Designing a minibinder for a MaoC family dehydratase

This site poses a problem of mixed chemistry. Aromatic and aliphatic side chains on the target's helices lie among charged residues, beside a stretch of strand and loop rich in proline and glycine. A binder has to cover the nonpolar surface while accommodating the charges and exposed backbone around it. The target is a MaoC family dehydratase from Hyphomicrobiales, and the binder has 67 residues.

Target sequence: MSLDKFLALGTTITLGSHTFEPEEIKDFARKYDPQAFHVDEVAAEKSVFGRLCASGWHTASMWMRYNLKKREDMGARPWDGPGARPEFGPSPGFTDLKWLRPVFAGDTITFTRTALSHRAMNTRPGWRVLTIRCEAHNQDGAPVLTFDSAVLLKAG

Starting binder: MERRLFPNAERYEVDGETYYVDKISFPDDDDIFYFIIRDNDDDPTYYLFDMGPGFTIEEVLKLIQEV

The two are predicted to dock like this:
Amino acid sequence: MSLDKFLALGTTITLGSHTFEPEEIKDFARKYDPQAFHVDEVAAEKSVFGRLCASGWHTASMWMRYNLKKREDMGARPWDGPGARPEFGPSPGFTDLKWLRPVFAGDTITFTRTALSHRAMNTRPGWRVLTIRCEAHNQDGAPVLTFDSAVLLKAG
Amino acid sequence: MERRLFPNAERYEVDGETYYVDKISFPDDDDIFYFIIRDNDDDPTYYLFDMGPGFTIEEVLKLIQEV
């Protein structure tokens, strides 16, 4: 199998779905993004959002959780291509981050990724930079989060 | 008033750039992710990543400029 087939290049993969419950929304926000409308339902009702909503960083973190589980499954697949099995490394960046819609308590969010391209890393022989499109959609199919991420990949 | 984002993040200086890094964890999951803020005066840049084997936080911060 080629590296492009191993990465499912050009194919959108569903990573999973998560229902954001009120207490987890508040627990995450208390630690990482403690704005009133993320931690207190009464304050949220008075806010421009009108209801308790998750931090955008909670949604982005959940995308990463589901992606890591999927990468483990992909990495465990048999490799019959040239050289050593490809290995995923750190994800040191992303671009075009947009929080498009609020994620309210009770919403079910579906996470996806699409591997777009990869290139040789100029500074590290044997390493590549994989670019992926990262998305999340609510139960109505409306987008709530998009970004592109760089993932380091040892291949060769 | 508390910081809006990641109030316990630790400060790093790498190649003249200032970063703030915190760990994100969930009670039902052993995975740890890292949240990074690159402090660009009036326009900070935000990153979310996992740490690969054999990399330190400082090494990953240097990689941010390479991708």
């Amino acid at each position: 199998m080629s590296l492009d087939k191993f990465l499912a290049l050009g194919t959108t993969i569903t990573l999973g779905s998560h229902t954001f419950e009120p207490e987890e929304i508040k627990d995450f926000a208390r630690k990482y993004d403690p704005q009133a409308f993320h931690v207190d339902e009464v304050a949220a009702e008075k806010s421009v959002f009108g209801r308790l909503c998750a931090s955008g960083w909670h949604t982005a973190s959940m995308w990463m959780r589901y992606n890591l589980k999927k990468r483990e499954d992909m990495g465990a697949r048999p490799w019959d291509g040239p050289g050593a099995r490809p290995e995923f490394g750190p994800s040191p960046g992303f671009t075009d981050l947009k929080w498009l819609r609020p994620v309210f308590a009770g919403d079910t969010i579906t996470f996806t990724r699409t591997a777009l391209s990869h290139r040789a890393m100029n500074t590290r022989p044997g390493w590549r930079v994989l670019t992926i499109r990262c998305e999340a959609h609510n139960q109505d199919g409306a987008p709530v989060l998009t970004f592109d991420s760089a993932v380091l990949l040892k291949a060769g | 008033m508390e910081r809006r984002l990641f109030p316990n993040a630790e400060r790093y200086e790498v190649d003249g750039e200032t970063y703030y890094v915190d760990k994100i964890s969930f009670p039902d999951d052993d995975d740890i992710f890292y949240f990074i803020i690159r402090d660009n005066d009036d326009d900070p840049t935000y990153y979310l990543f996992d740490m690969g084997p054999g990399f330190t936080i400082e090494e990953v911060l240097k990689l941010i400029q390479e991708v």

All structures and effects on binding described here are computed, and none has been checked by experiment. Each candidate is made from the best design so far and compared with it. Mutations always refer to the binder.

The first candidate carries Leu5Ile and Leu63Ile, and predicted affinity is essentially unchanged. Loop residue 5 still rests on target Asp33 and Trp57, while helix residue 63 keeps target Arg124 and Leu152 but loses Pro92. The isomers do much the same job, and the starting design stays.

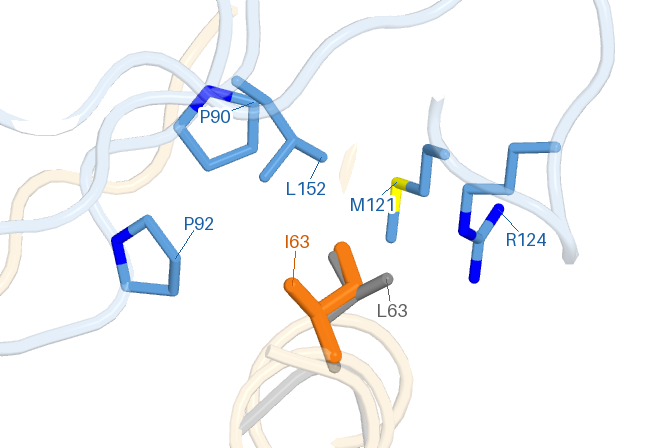
Leu63Ile near target Pro92, Arg124 and Leu152, with the old side chain gray, the new one orange and target residues blue. Here and below, any dashes link polar atoms that lie close in one sampled model; some don't hold up in repeat predictions, and the text doesn't count them.

With Ser25Tyr, Phe33Ser and Phe49Arg, predicted affinity falls sharply. No reliable binding pose emerges, so the new contacts cannot be read. Binder Phe33, on the third strand, had covered target Met64, Arg65 and Leu68, which serine is too small to do, but any of the three mutations could contribute.

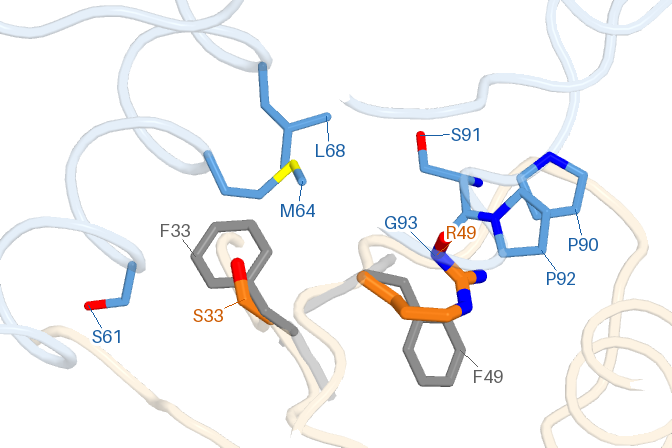
Phe49Arg and Phe33Ser, with target Met64, Leu68 and Ser91.

Leu5Arg and Phe49Tyr leave the modelled interaction about as strong as before. Binder Arg5 trades packing on target Trp57 for a salt bridge to Asp33, and Tyr49, on the fourth strand, adds target Met64 to its Ser91 contact. Neither is kept.

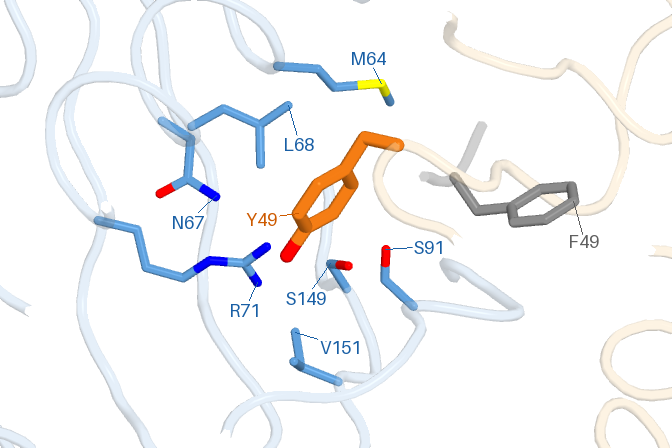
Phe49Tyr, with target Met64 and Ser91.

Tyr46Val with Phe49His also makes little difference to predicted affinity. Binder residue 46 shifts from target Trp57 to Phe94, and His49 touches target Leu68 and hydrogen-bonds to Arg71. Neighbors on the fourth strand lose some packing, perhaps offsetting these gains.

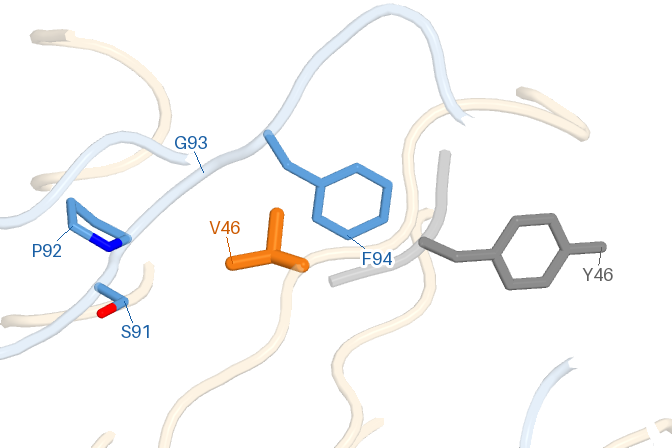
Tyr46Val near target Gly93 and Phe94, with the old binder overlaid on the new pose.

Next come Ile24Val and Asp31Ile, and the modelled interaction gets stronger. Binder Asp31 sat in a loop against target Leu68, close to the like charge of Glu72. Isoleucine removes that repulsion and packs against target Arg65, Leu68 and Lys69, whose long side chains all offer nonpolar surface. Since binder Val24 only grazes target Tyr32, position 31 is the likelier source of the gain, though it is not tested alone. Both mutations are carried forward.

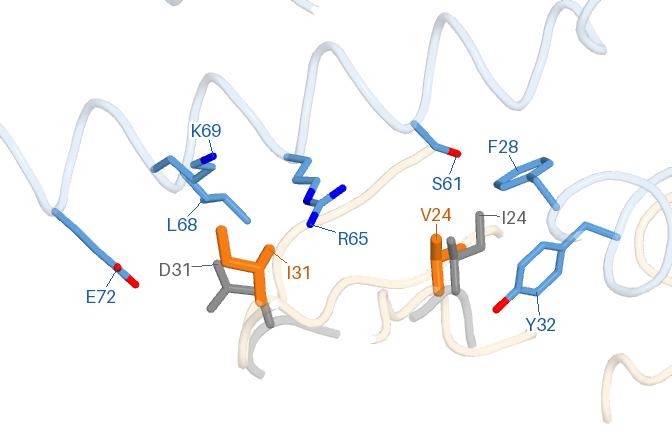
Asp31Ile and Ile24Val, with target Tyr32, Arg65, Leu68, Lys69 and Glu72.

Leu5Trp, Val24Leu and Tyr46Ile together are predicted to destabilize the complex. Binder Trp5 adds a hydrogen bond to target Asp33, Leu24 packs on target Tyr32, and Ile46 leaves target Trp57 for Pro92 and Gly93. The contacts give no clear explanation, as residue 46 left Trp57 before without evident cost.

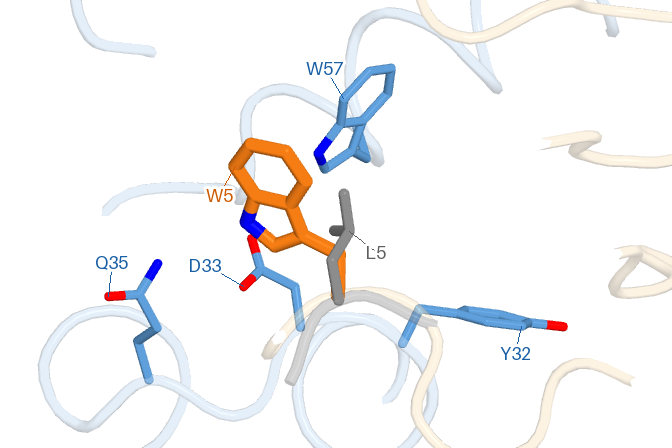
Leu5Trp, with target Asp33 and Trp57.

Predicted affinity holds steady with Asp39Glu and Met51Ala. Both are loop positions: residue 39 has no persistent contact in either form, and residue 51 only brushes target Pro90. The pair is set aside.

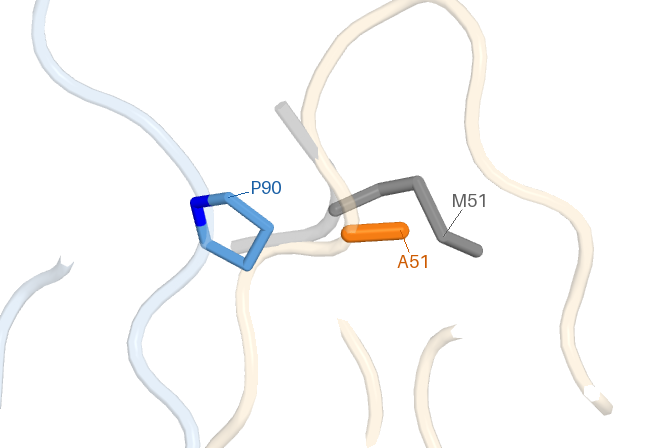
Met51Ala beside target Pro90.

The pairing of Arg4Phe and Phe49Ala leaves predicted affinity level. Binder Phe4 packs on target Asp33, while Leu5 loses its contacts and Phe6 its backbone hydrogen bond to target Tyr32. Binder Ala49 still reaches target Pro92, suggesting that a ring is dispensable there. Neither mutation is retained.

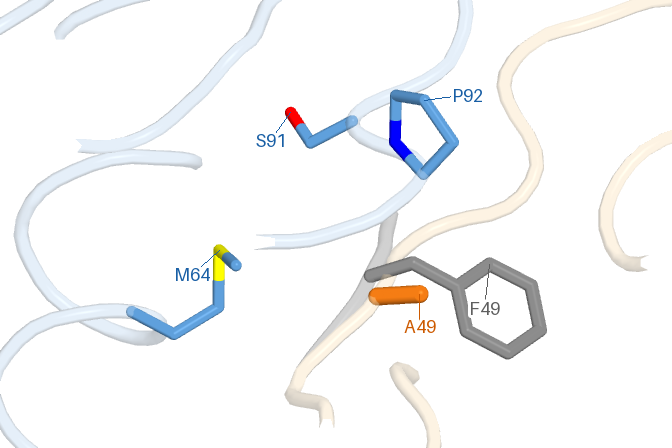
Phe49Ala, with target Ser91 and Pro92.

For Ile32His, Phe33Arg and Tyr47Arg, predicted affinity is far lower. The model finds no dependable pose. Binder Phe33 had spanned target Ser61, Met64, Arg65 and Leu68, and an arginine there would plausibly bury a charge beside one of the same sign. The other two mutations may share the blame.

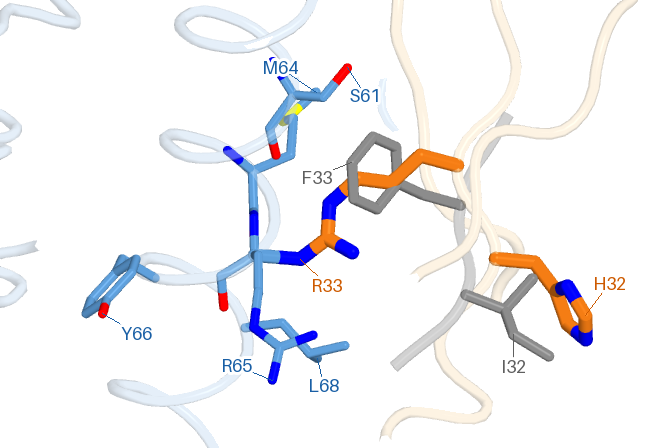
Phe33Arg and Ile32His, with target Ser61, Met64, Arg65 and Leu68.

Ile32Thr and Met51Val have no appreciable effect on the modelled interaction. Binder residue 32 gives up a marginal contact with target Leu68, and residue 51 still skims Pro90. Both seem peripheral, and the best design so far stands.

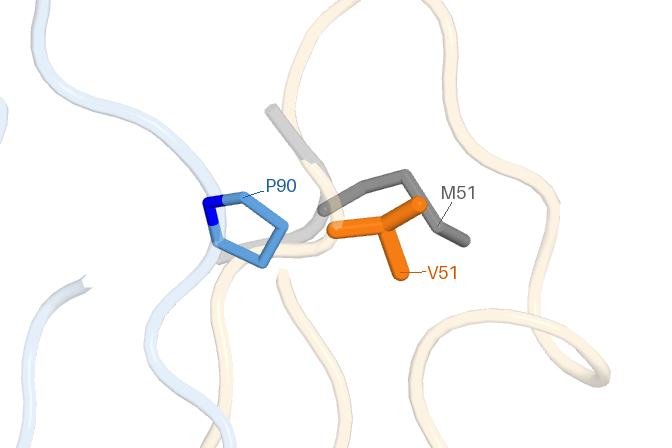
Met51Val beside target Pro90.

With Arg4Tyr, Leu5Ile and Asp50Pro, predicted affinity decreases. Binder Tyr4 takes over the contacts of residue 5 with target Asp33 and Trp57. On the fourth strand, Asp50 had made a salt bridge to target Arg71 and a backbone hydrogen bond to Ser91. Proline, with neither a charge nor an amide hydrogen, packs there but makes neither bond. That probably matters, though binder Phe6, Phe55 and Val60 also lose contacts.

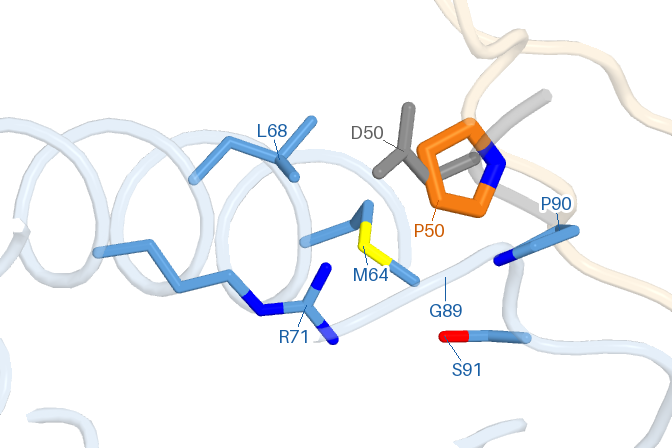
Asp50Pro, with target Leu68, Arg71 and Ser91.

Leu5Ile returns with Val67Ile, and predicted affinity barely moves. Residue 5 keeps its partners, while the binder's last residue holds target Pro92 but loses Val129. The extra carbon brings no evident benefit, and the pair is dropped.

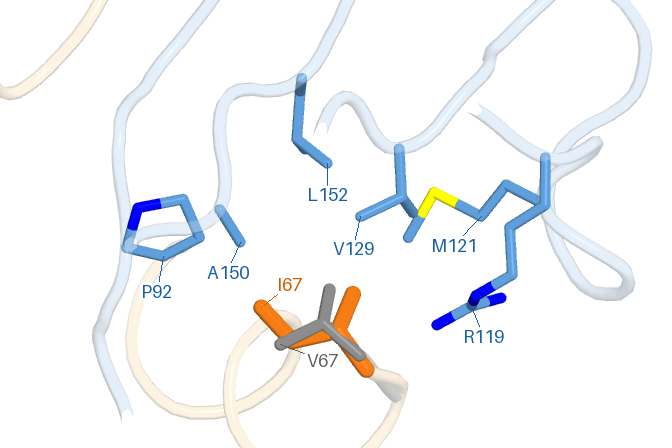
Val67Ile, with target Pro92 and Val129.

Val24Gln and Phe26Met make the modelled interaction much weaker. Binder Gln24 hydrogen-bonds to target Tyr32, but Pro7, Asp22 and Lys23 all lose their hold on that residue. Binder Met26 keeps target Arg65 and loses Met62. The new bond appears a poor trade for the surrounding contacts, though the two mutations cannot be separated.

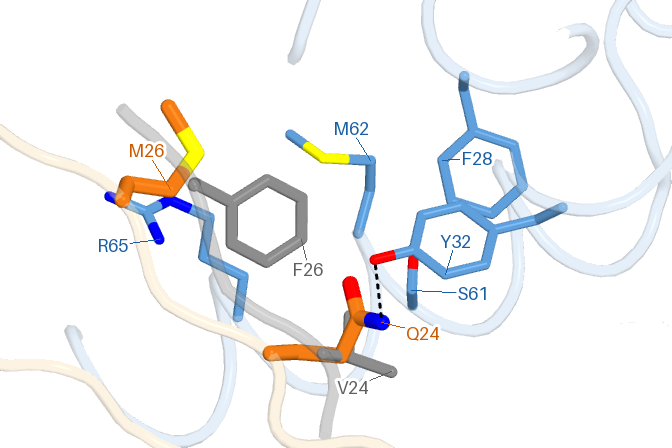
Phe26Met and Val24Gln, with target Tyr32, Met62 and Arg65.

Phe6Val with Ile31Lys is predicted to destabilize the complex severely. Binder Phe6 had packed on target Tyr32 and Trp57 and bonded to the Tyr32 backbone, whereas valine hardly reaches the target. Binder Lys31 gains a salt bridge to target Glu72 but gives up packing on Arg65, Leu68 and Lys69. One ion pair apparently cannot replace two patches of nonpolar contact.

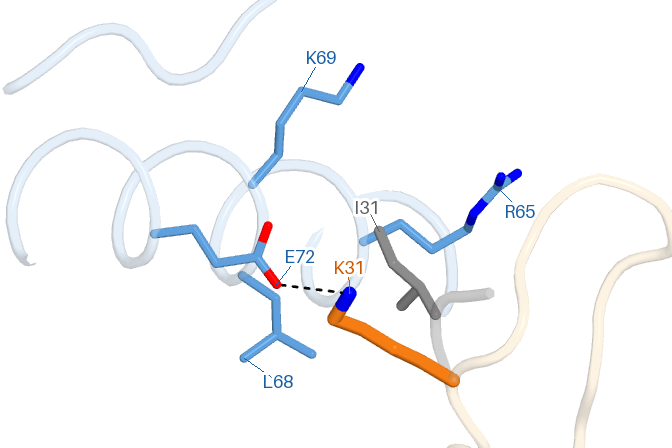
Ile31Lys, with target Arg65, Leu68, Lys69 and Glu72.

Predicted affinity is lower with Phe33Gly and Met51Tyr. Glycine loses all the packing of binder Phe33 on the target helix, while Tyr51 remains at the fringe of target Pro90. Position 51 has tolerated other replacements, so the missing ring at 33 is the likelier cause.

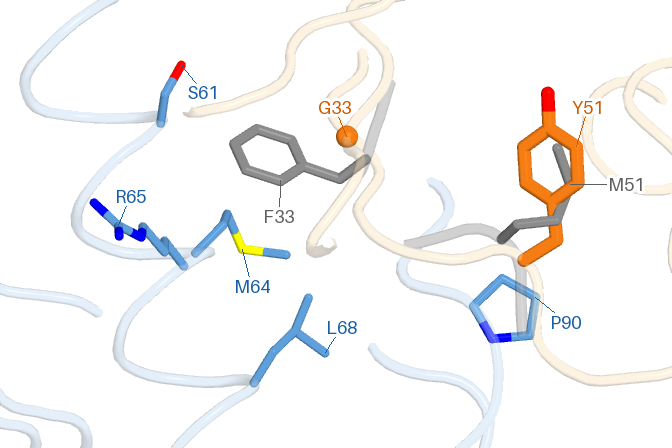
Phe33Gly and Met51Tyr, with target Met64, Arg65, Leu68 and Pro90.

Tyr47Leu, Met51Leu and Phe55Tyr give about the same predicted affinity. Binder Leu47 adds target Phe94 to its Gly93 contact, Leu51 stays marginal, and loop residue Tyr55 keeps target Pro90 but loses Trp127. These small exchanges may cancel, and none is adopted.

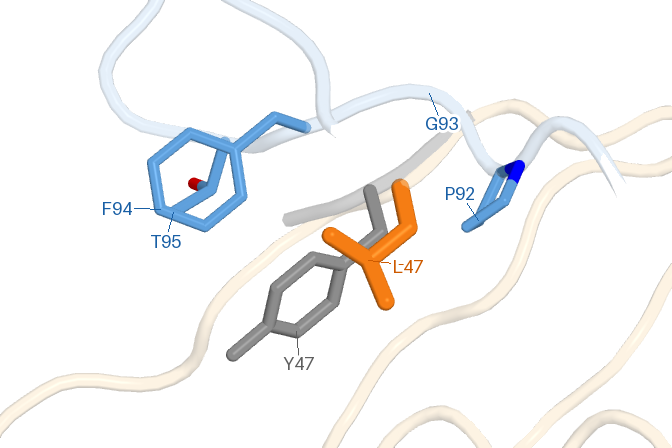
Tyr47Leu, with target Gly93 and Phe94.

When Leu5Ser is combined with Phe6Tyr, the modelled interaction gets weaker. Neither new residue keeps a steady contact, and binder Pro7 slips off target Tyr32. Tyrosine preserves the ring, so either its hydroxyl or the small, polar serine next door may be unsettling the loop.

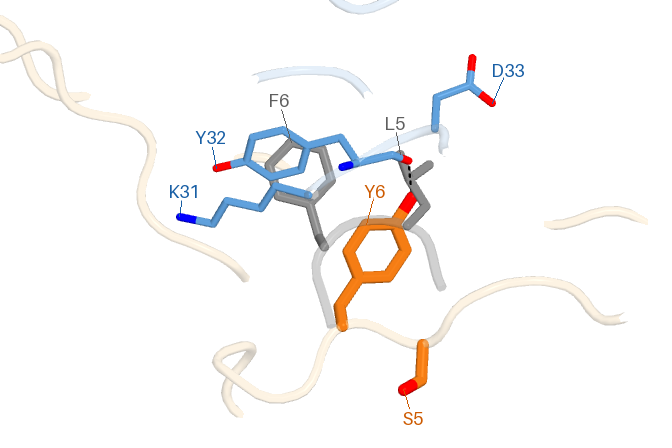
Phe6Tyr and Leu5Ser near target Tyr32 and Asp33, with the old binder overlaid on the new pose.

With Phe35Leu and Phe49Ala, predicted affinity increases. On the third strand, binder Leu35 touches target Tyr32 as well as Trp57. Binder Ala49 keeps target Pro92, and on either side Leu48 gains target Met64 and Asp50 another hydrogen bond to Ser91. Smaller side chains may let the sheet settle more snugly. Phe49Ala brought no gain alongside Arg4Phe, so Leu35 or the combination may be responsible. This becomes the best design so far.

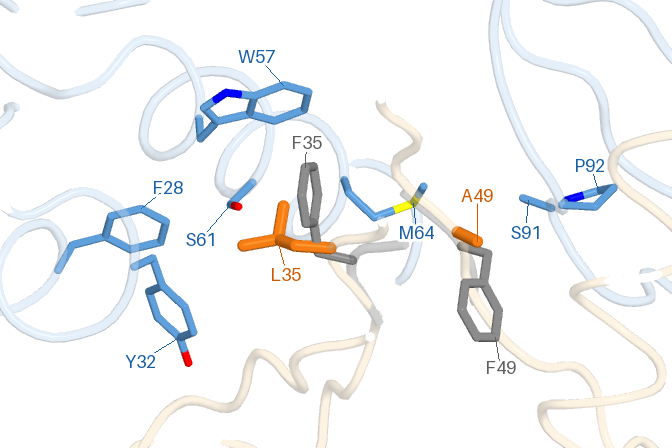
Phe49Ala and Phe35Leu, with target Tyr32, Trp57, Ser91 and Pro92.

Lys23Glu, Met51Ala and Leu63Ile are together predicted to stabilize the complex. Binder residue 23, on the second strand, keeps its backbone hydrogen bond to target Tyr32, Ala51 still brushes target Pro90, and Ile63 retains target Pro92, Arg124 and Leu152. A few contacts elsewhere are lost, so the contacts do not explain the gain. The charge reversal might suit this arginine-rich site, but it is not isolated. All three are kept.

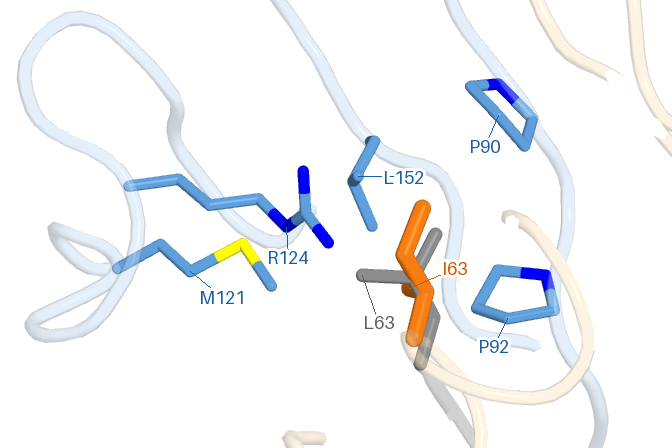
Leu63Ile, with target Pro92, Arg124 and Leu152.

That candidate is the best overall, with a confidently modelled interface and much higher predicted affinity than the start. It carries Lys23Glu, Ile24Val, Asp31Ile, Phe35Leu, Phe49Ala, Met51Ala and Leu63Ile.

Final binder: MERRLFPNAERYEVDGETYYVDEVSFPDDDIIFYLIIRDNDDDPTYYLADAGPGFTIEEVLKIIQEV

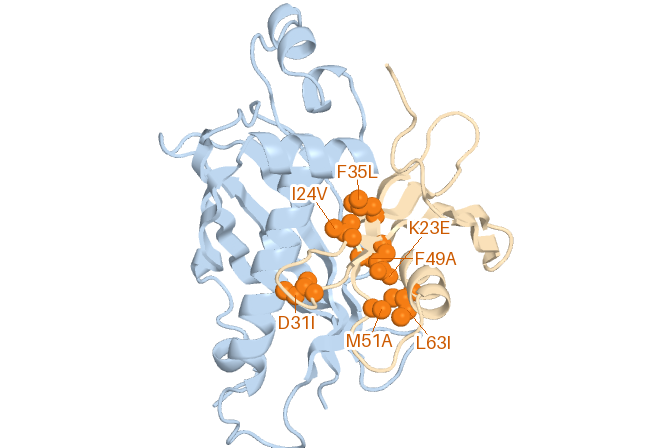
The final complex, with the target pale blue, the binder pale orange and side chains that differ from the start as orange spheres.

The predictions favor nonpolar cover for the target helix running from Ser61 to Lys69, supplied by phenylalanine at binder positions 26 and 33, isoleucine at 31 and leucine at 48. Around target Tyr32 and Trp57, they favor Phe6, a small aliphatic residue at 24 and leucine at 35, with a backbone hydrogen bond from residue 23. Target Pro90 and Pro92 are met by binder Ala49, Phe55 and the aliphatic residues at 60, 63, 64 and 67. Acidic binder residues pair with the target's basic ones: Asp29 with Arg65 and Lys69, Glu66 with Arg124, and Asp50, which also bonds to Ser91, with Arg71.

Binder positions 5, 49 and 51 appear tolerant of several side chains. Although every mutation was tried in combination, the predictions argue against replacing the phenylalanines at 6, 26 or 33, putting a charge at 31 or proline at 50, and buying a new polar bond at the expense of established packing.